# Designing a minibinder against maspardin

The target is maspardin from flowering plants (Mesangiospermae), possibly a single domain of the protein.

Target sequence: MKGVGGGAASPGDYVYFKSVVPLHKISIGSKLWRYYDFGPKVVPPLVCIPGIAGTADVYYKQIMSLCMKGYRVISIDVPQVWNHHEWIHSFEKFLDSMNIHHVHIYGTSLGGFLAQIFAEHRPRRVKSLVLSNTFLETHKFAAAMPWSPVNPRWSP

Starting minibinder: MKKKRYRYTIVVKNKKGEKKELYAEVEGDEDHQIVIDFAKAMLDDPDVEEVELIFEDEEEVEEEE

Predicted starting complex, target first:
């Protein structure tokens, strides 16, 4: 699948997205977080978590479309984590550092699994959850998952 | 005291006729609009032909302190 070209203002225009939405970087504890944070600075935001081959960029359509509908959209690169407890702790620290107490979460594949794990362990922080192409039995997947650093190329 | 969880399916059909289903859930009564708007936003994707939002069920869950 190739990127969408074309005129400005289209939610599907990746080139336009890259020209107007800055990528942020912040160090929190031992983790470097790269993320987009776009739209009105309201809470709770929608946080998008990419799948195994993806980065924060994969959600450019969601960022552009939902921000125009009045939502704050944050899309992250998943930081280096070695197990699900480290993921939960690291993500919670990220949210706390940004003064975000509650979230809506969208996740695909691995991102959906990470979203479910956070929601299971921090239910009071999660207002809604949207999942695509993900495992619903997280305990079995977590036990078998080879936790490894960050962002291998997405593969359907 | 009591907290409800609402479940939805979002069915997305692309212009090739392929369908994908997303699972969505909302805790409490105040946040249904994000699911509605998420489904509507799928239509802004030029590869998407139609989107259907289906309310599946609700369940009562205990809140944890």
């Amino acid at each position: 699948m190739k990127g969408v070209g074309g005129g400005a203002a289209s939610p599907g225009d990746y080139v336009y997205f890259k020209s107007v939405v800055p990528l942020h970087k912040i160090s929190i504890g031992s983790k470097l977080w790269r993320y987009y944070d776009f739209g009105p600075k309201v809470v709770p935001p929608l946080v998008c978590i990419p799948g195994i081959a993806g980065t924060a960029d994969v959600y450019y359509k969601q960022i552009m479309s939902l921000c125009m509908k009045g939502y704050r959209v944050i899309s992250i690169d998943v930081p280096q984590v070695w197990n699900h407890h480290e993921w939960i702790h690291s993500f919670e620290k990220f949210l706390d550092s940004m003064n975000i107490h509650h979230v809506h979460i969208y996740g695909t594949s691995l991102g959906g699994f990470l979203a479910q794990i956070f929601a299971e362990h921090r239910p009071r922080r999660v207002k809604s959850l949207v999942l695509s192409n993900t495992f619903l039995e997280t305990h079995k997947f977590a036990a078998a998952m080879p936790w490894s650093p960050v962002n291998p190329r997405w593969s359907p | 005291m009591k907290k409800k969880r609402y479940r939805y399916t979002i069915v997305v059909k692309n212009k090739k006729g392929e369908k994908k289903e997303l699972y969505a859930e909302v805790e409490g009564d105040e946040d249904h609009q994000i699911v509605i708007d998420f489904a509507k936003a799928m239509l802004d994707d030029p590869d998407v032909e139609e989107v259907e939002l289906i309310f599946e069920d609700e369940e009562e869950v205990e809140e944890e302190e």

Every structure and every effect on binding described here is a computational prediction, not a measurement.

## The binder's tail, strand and helix

The first variant, E65N, leaves predicted affinity about where it was. The binder's terminal Glu65 makes a backbone hydrogen bond to target Arg124, whereas Asn65 only grazes that residue, and binder Glu64 loses its own bond to it. These tail contacts seem to matter little, and the starting sequence remains the working design.

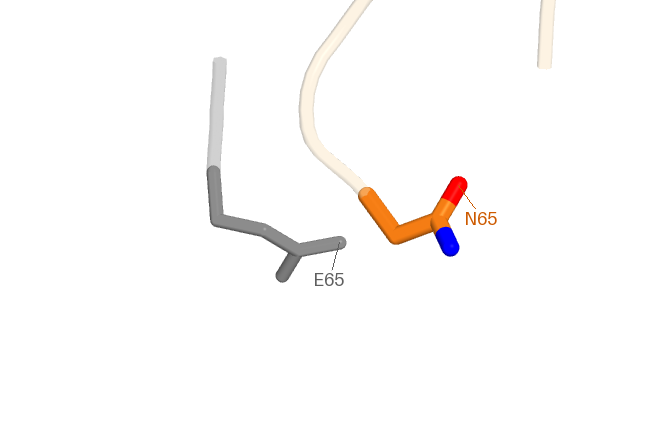
E65N, with the old binder laid onto the new pose, the old side chain in gray and the new in orange; target residues, blue in the close-ups, are too distant to appear here. Throughout, dashed lines are the polar contacts of just the one model drawn; some don't hold up in repeat predictions, and the text doesn't count them.

With Y23W/D31E/A41E, predicted affinity falls sharply. On the binder's second strand, Trp23 keeps tyrosine's contacts with target Leu131. On its helix, lengthening Asp31 to glutamate costs a salt bridge to target Lys127 and packing against His104. Glu41 gains a hydrogen bond to target Gln62 but puts a charge against the nonpolar Leu66. Binder Ile34, Asp44 and Asp45 also lose contacts, so the helix is the likelier source of trouble.

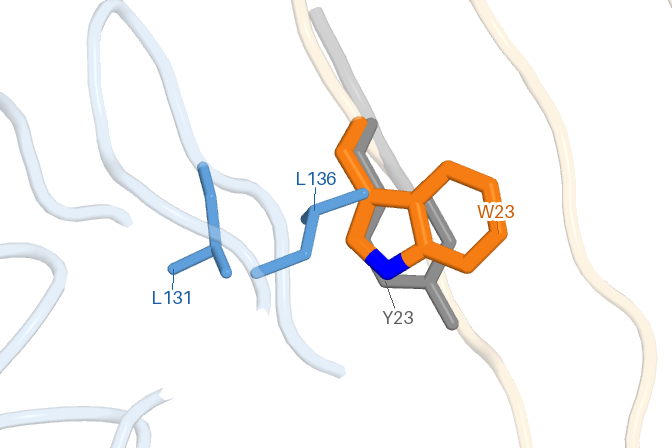
Y23W beside target Leu131 and Leu136.

A24M/F38Q/A41R also brings a steep fall in predicted affinity, and the binder can no longer be placed reliably. In the working design, Ala24, Phe38 and Ala41 together cover a hydrophobic patch formed by target Leu46, Leu66, Tyr106 and Val130. Enlarging both alanines while swapping the ring for a polar amide probably spoils that fit.

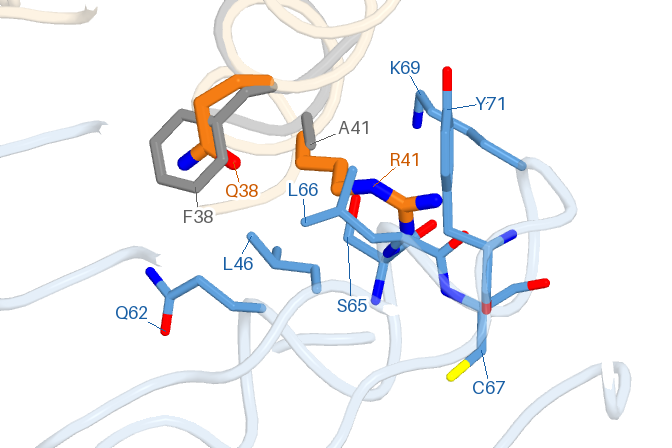
F38Q and A41R laid onto the earlier design's pose, near target Leu46, Gln62, Leu66 and Lys69.

Predicted affinity drops heavily for Y23E/E25D/I34L. Binder positions 23 and 25 keep their backbone hydrogen bonds to target Leu131 and Leu129 but stop packing against them. In the helix, Leu34 misses target Leu46, which isoleucine reached. Pairing the two strands is apparently not enough, though the loss cannot be pinned on one substitution.

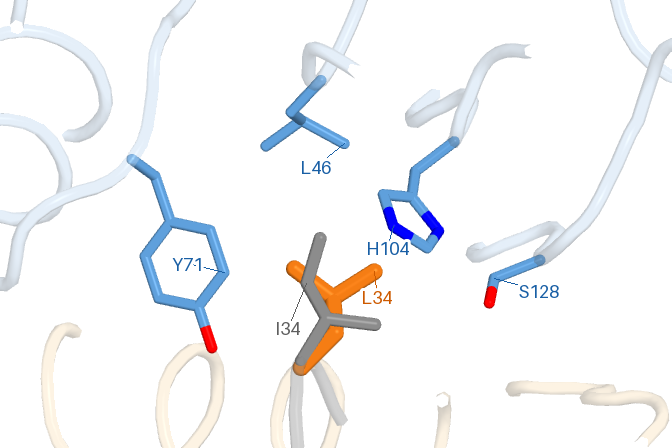
I34L among target Leu46, Tyr71, His104 and Ser128.

V26Y alone sends predicted affinity far down. Val26, at the end of the binder's second strand, rests against target Ser128. Tyrosine keeps that contact and reaches target Lys127, but binder Asp31 loses both its salt bridge to that lysine and its packing there and on target His104. The ring appears to displace a more valuable interaction than it supplies.

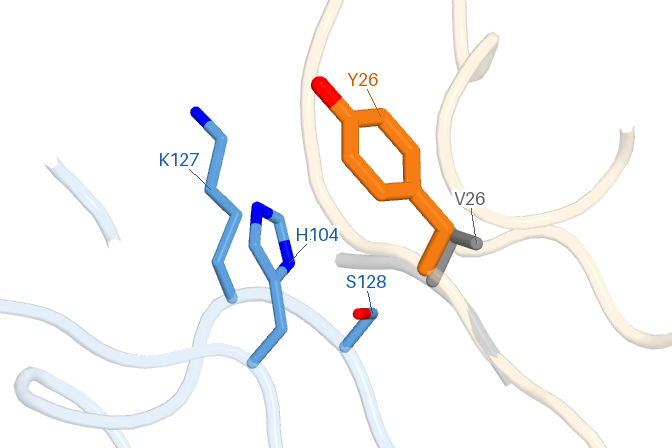
V26Y with target His104, Lys127 and Ser128.

## An acidic loop and the paired strands

D47E makes no appreciable difference to predicted affinity and is not kept. Neither acid holds a steady contact with the target from this binder loop, so the extra methylene has little to change.

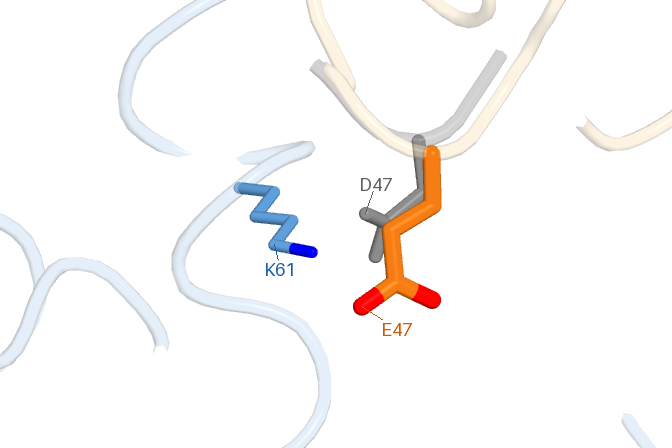
D47E near target Lys61.

Predicted affinity falls with E25D on its own. The backbone hydrogen bond to target Leu129 survives, but the shorter side chain no longer lies against that leucine, and binder Tyr23 stops packing against target Leu131. Since the charge is unchanged, glutamate's extra length is probably what helps.

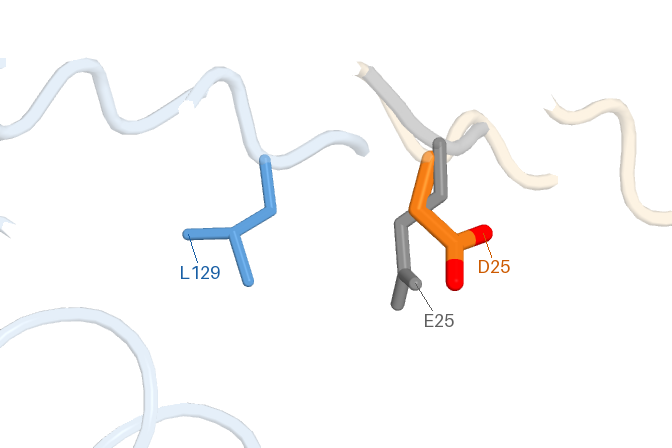
E25D next to target Leu129.

L22Y lowers predicted affinity too. On the binder's strand, Leu22 fits against target Tyr106, Val130 and Ser132. Tyrosine loses Val130 and the binder shifts, bringing its Ile36, Lys40 and Leu43 against target Trp154. Those new contacts do not seem to make up for the disturbed fit.

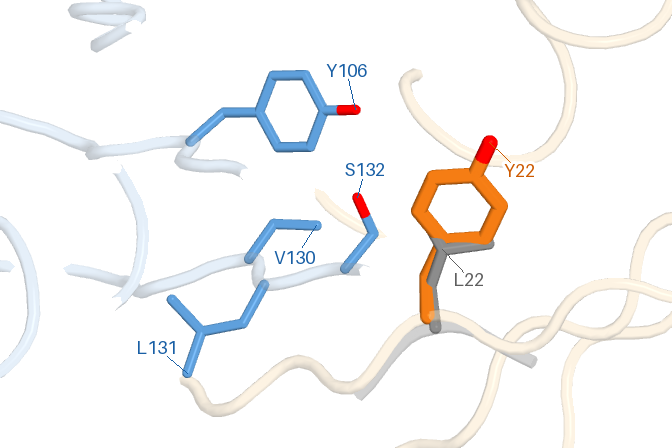
L22Y near target Tyr106, Val130 and Ser132, with the old binder laid onto the new pose.

## The face of the helix

For A24G/F38W/K40A, predicted affinity plunges and no dependable binding arrangement emerges. Glycine removes the methyl group that met target Val130 and makes the strand more flexible, while tryptophan may be too large for the site Phe38 fills. Binder Lys40 only brushed target Lys69, making it the least likely cause, although the effects are not separated.

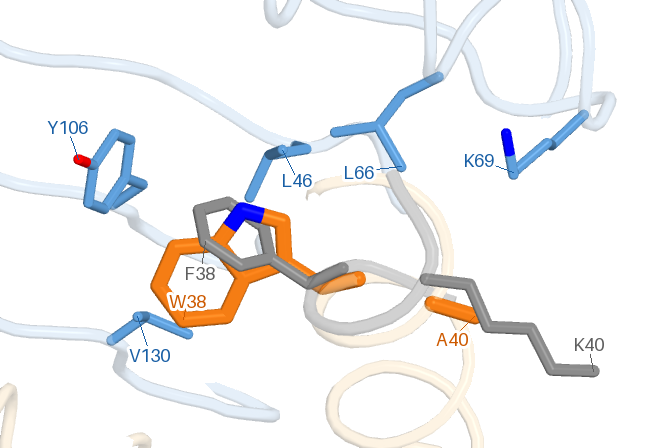
F38W and K40A laid onto the earlier design's pose, with target Leu46, Leu66, Lys69, Tyr106 and Val130.

A41V/D44S/E64F reduces predicted affinity. Val41 touches target Ser65 and Lys69 as well as Leu66, and Phe64 in the tail adds packing against target Arg124. Ser44, however, gives up aspartate's hydrogen bond to Ser65 and salt bridge to Lys69, and binder Asp45 stops packing against target Lys61. The lost polar interactions may outweigh the added nonpolar contact.

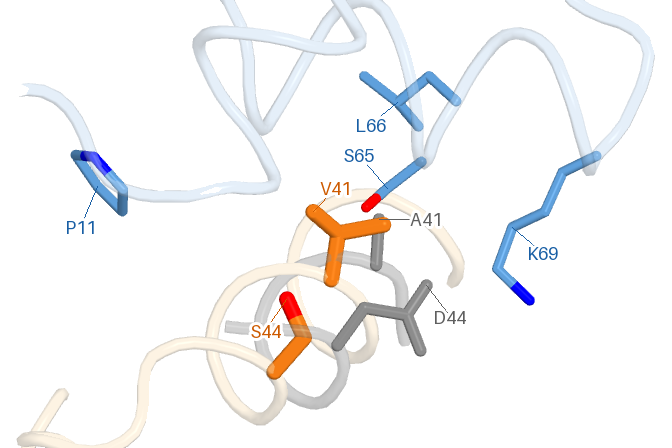
A41V and D44S with target Pro11, Ser65, Leu66 and Lys69.

## The loop beside target Lys127

With E27Y, predicted affinity rises. Glu27, in the loop between the binder's strand and helix, offered only a backbone hydrogen bond to target Lys127. Tyrosine keeps it and adds packing against target Val126, Lys127 and Ser128. The broad ring probably helps by covering unused surface, even though binder Tyr23 loses its packing on target Leu131. This variant becomes the working design.

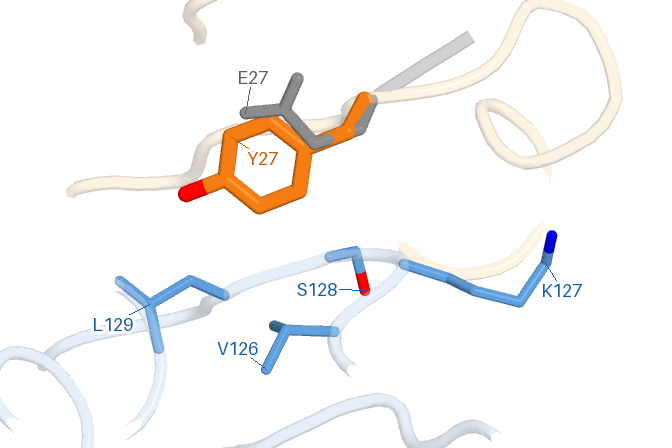
E27Y alongside target Val126, Lys127, Ser128 and Leu129.

Y23W/Y27E/E30P cuts predicted affinity sharply. Trp23 gains packing against target Leu131 and Leu136, but returning to Glu27 strips away the ring's contacts. Pro30 also removes the salt bridge that Glu30, early in the binder's helix, makes with target Lys127. Undoing the previous gain probably explains part of the fall, and the lost charge pair may add to it.

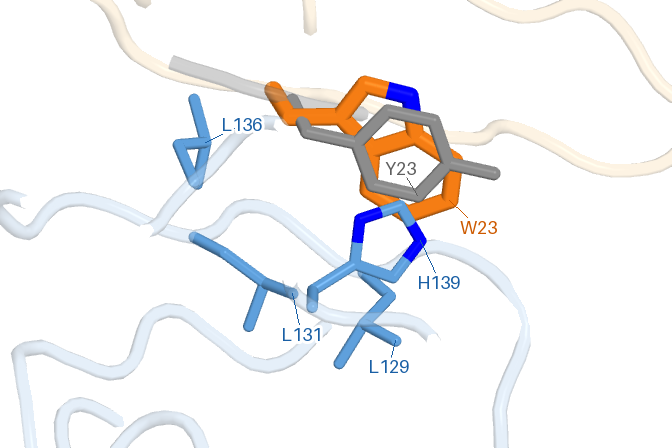
Y23W with target Leu129, Leu131, Leu136 and His139.

A large fall in predicted affinity also follows E30I/D31E/K40I. Both salt bridges to target Lys127 disappear: Ile30 has no charge, and Glu31 hydrogen-bonds to target His104 instead. Farther along the helix, Ile40 gains contact with target Lys69. Together with V26Y, this suggests that Lys127 needs well-placed acidic partners.

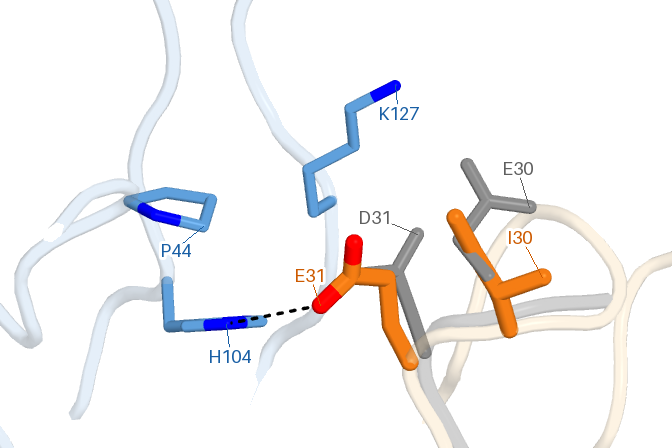
D31E and E30I near target Pro44, His104 and Lys127.

## The strand and the hydrophobic patch

Predicted affinity holds steady with Y23Q, which is not carried forward. In the working design, Tyr23 contributes only a backbone hydrogen bond to target Leu131, and glutamine makes it too. Binder Ile34 loses touch with target Leu46 at no evident cost.

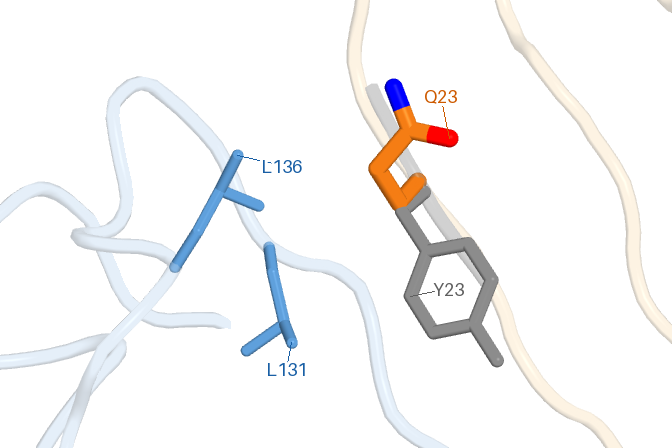
Y23Q beside target Leu131 and Leu136.

A24R makes predicted affinity fall steeply, leaving the binder without a well-defined position on the target. Ala24 sits directly against target Val130, where a long, charged side chain probably finds neither room nor enough water. Neighboring side chains on a strand point in opposite directions, which may explain why binder positions 23 and 24 respond so differently.

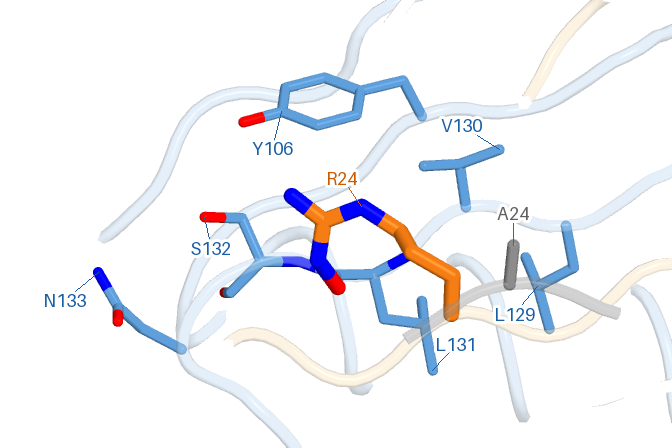
A24R with target Tyr106 and the stretch from Leu129 to Asn133.

L22Y/I34L/E65L leaves predicted affinity essentially unchanged, and the working design stays. This time Tyr22 retains target Val130 along with Tyr106 and Ser132, perhaps explaining why it is tolerated here. Leu34 again misses target Leu46, Leu65 gives up a faint contact with target Arg124, and binder Gln33 gains a backbone hydrogen bond to target Tyr71. Small gains and losses could be cancelling.

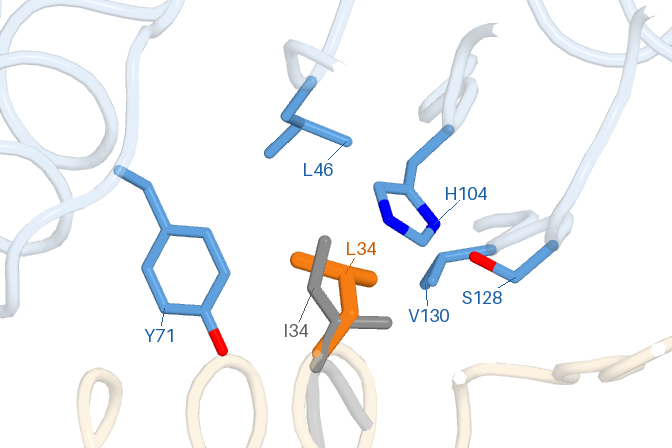
I34L near target Leu46, Tyr71 and His104, with the old binder laid onto the new pose.

I34F/E62P/E64L raises predicted affinity. Phe34 meets the same target residues as isoleucine, Leu46, Tyr71 and His104, and its ring may fill this partly aromatic site more completely. In the tail, Leu64 settles against target Pro123, which glutamate only skimmed. Pro62, in the binder's third strand, makes no lasting target contact, just as Glu62 made none. Binder Asp47 also gains a salt bridge to target Lys61. No substitution can be credited alone, and all three enter the working design.

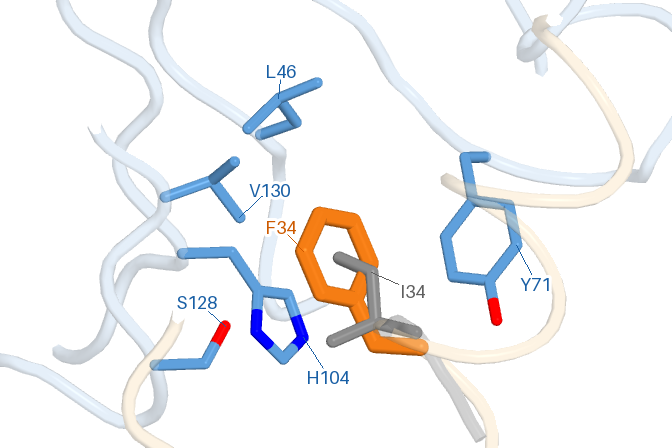
I34F among target Leu46, Tyr71, His104, Ser128 and Val130.

## Around the ends of the helix

Predicted affinity falls with A41E. Glutamate still lies against target Leu66 and Lys69 but loses alanine's backbone hydrogen bond to target Ser65. The salt bridges from binder Asp44 to target Lys69 and from binder Asp47 to target Lys61 also break. A larger, charged residue seems to unsettle this end of the helix, even with a lysine nearby.

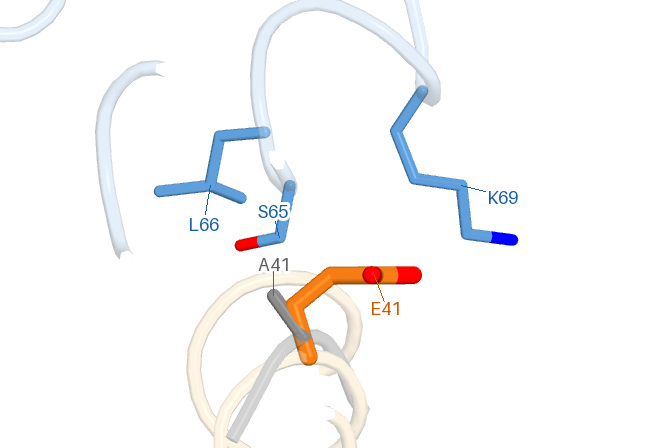
A41E with target Ser65, Leu66 and Lys69.

G28Y has little effect on predicted affinity and is not adopted. Gly28, in the loop before the binder's helix, hardly reaches target Lys127, whereas tyrosine packs against it. The contacts do not explain why this brings no gain.

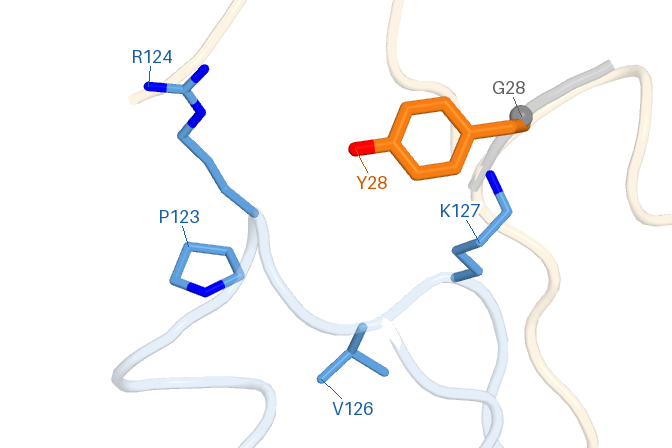
G28Y near target Pro123, Arg124, Val126 and Lys127.

## What maspardin wants from a binder

The best design overall carries E27Y/I34F/E62P/E64L. Its predicted affinity is far above that of the starting design, and its interface is modelled with confidence.

Final sequence: MKKKRYRYTIVVKNKKGEKKELYAEVYGDEDHQFVIDFAKAMLDDPDVEEVELIFEDEEEVPELE

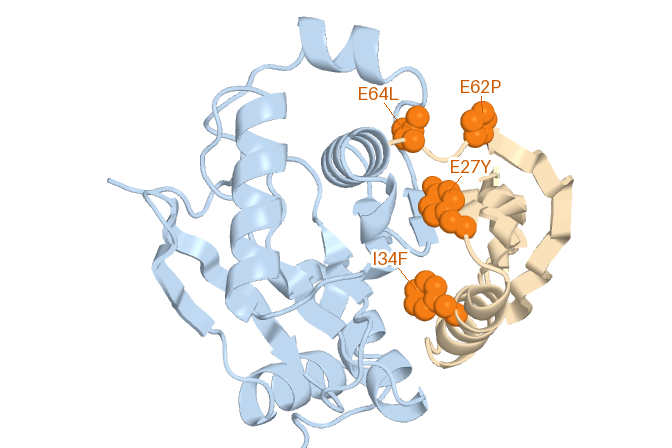
The whole final complex, with the target in pale blue, the binder in pale orange and the side chains changed by E27Y/I34F/E62P/E64L as orange spheres.

The predictions favor a binder that pairs a strand with the target's own and lays a helix across the adjoining hydrophobic patch. Binder positions 23, 25 and 27 supply backbone hydrogen bonds to target Leu131, Leu129 and Lys127. Position 23 accepts glutamine as well as tyrosine, and position 25 prefers glutamate to aspartate. Tyrosine at 27 is the one substitution shown to raise predicted affinity by itself.

Over the patch, the favored binder side chains are leucine at 22, alanine at 24 and 41, and phenylalanine at 38, although position 38 was only varied alongside others. Phenylalanine at 34, proline at 62 and leucine at 64 are supported as a group. Around this core, the modelled interface matches acids to lysines: binder Glu30 and Asp31 with target Lys127, binder Asp44 with target Lys69, and binder Asp45 and Asp47 with target Lys61.

The predictions argue against long, charged side chains at binder positions 24 and 41, a bulky ring at 26, and combinations that remove or reposition the acids at 30, 31 and 44. Extra packing does not guarantee a gain, and it looks most useful where it leaves the hydrophobic core and its surrounding salt bridges intact.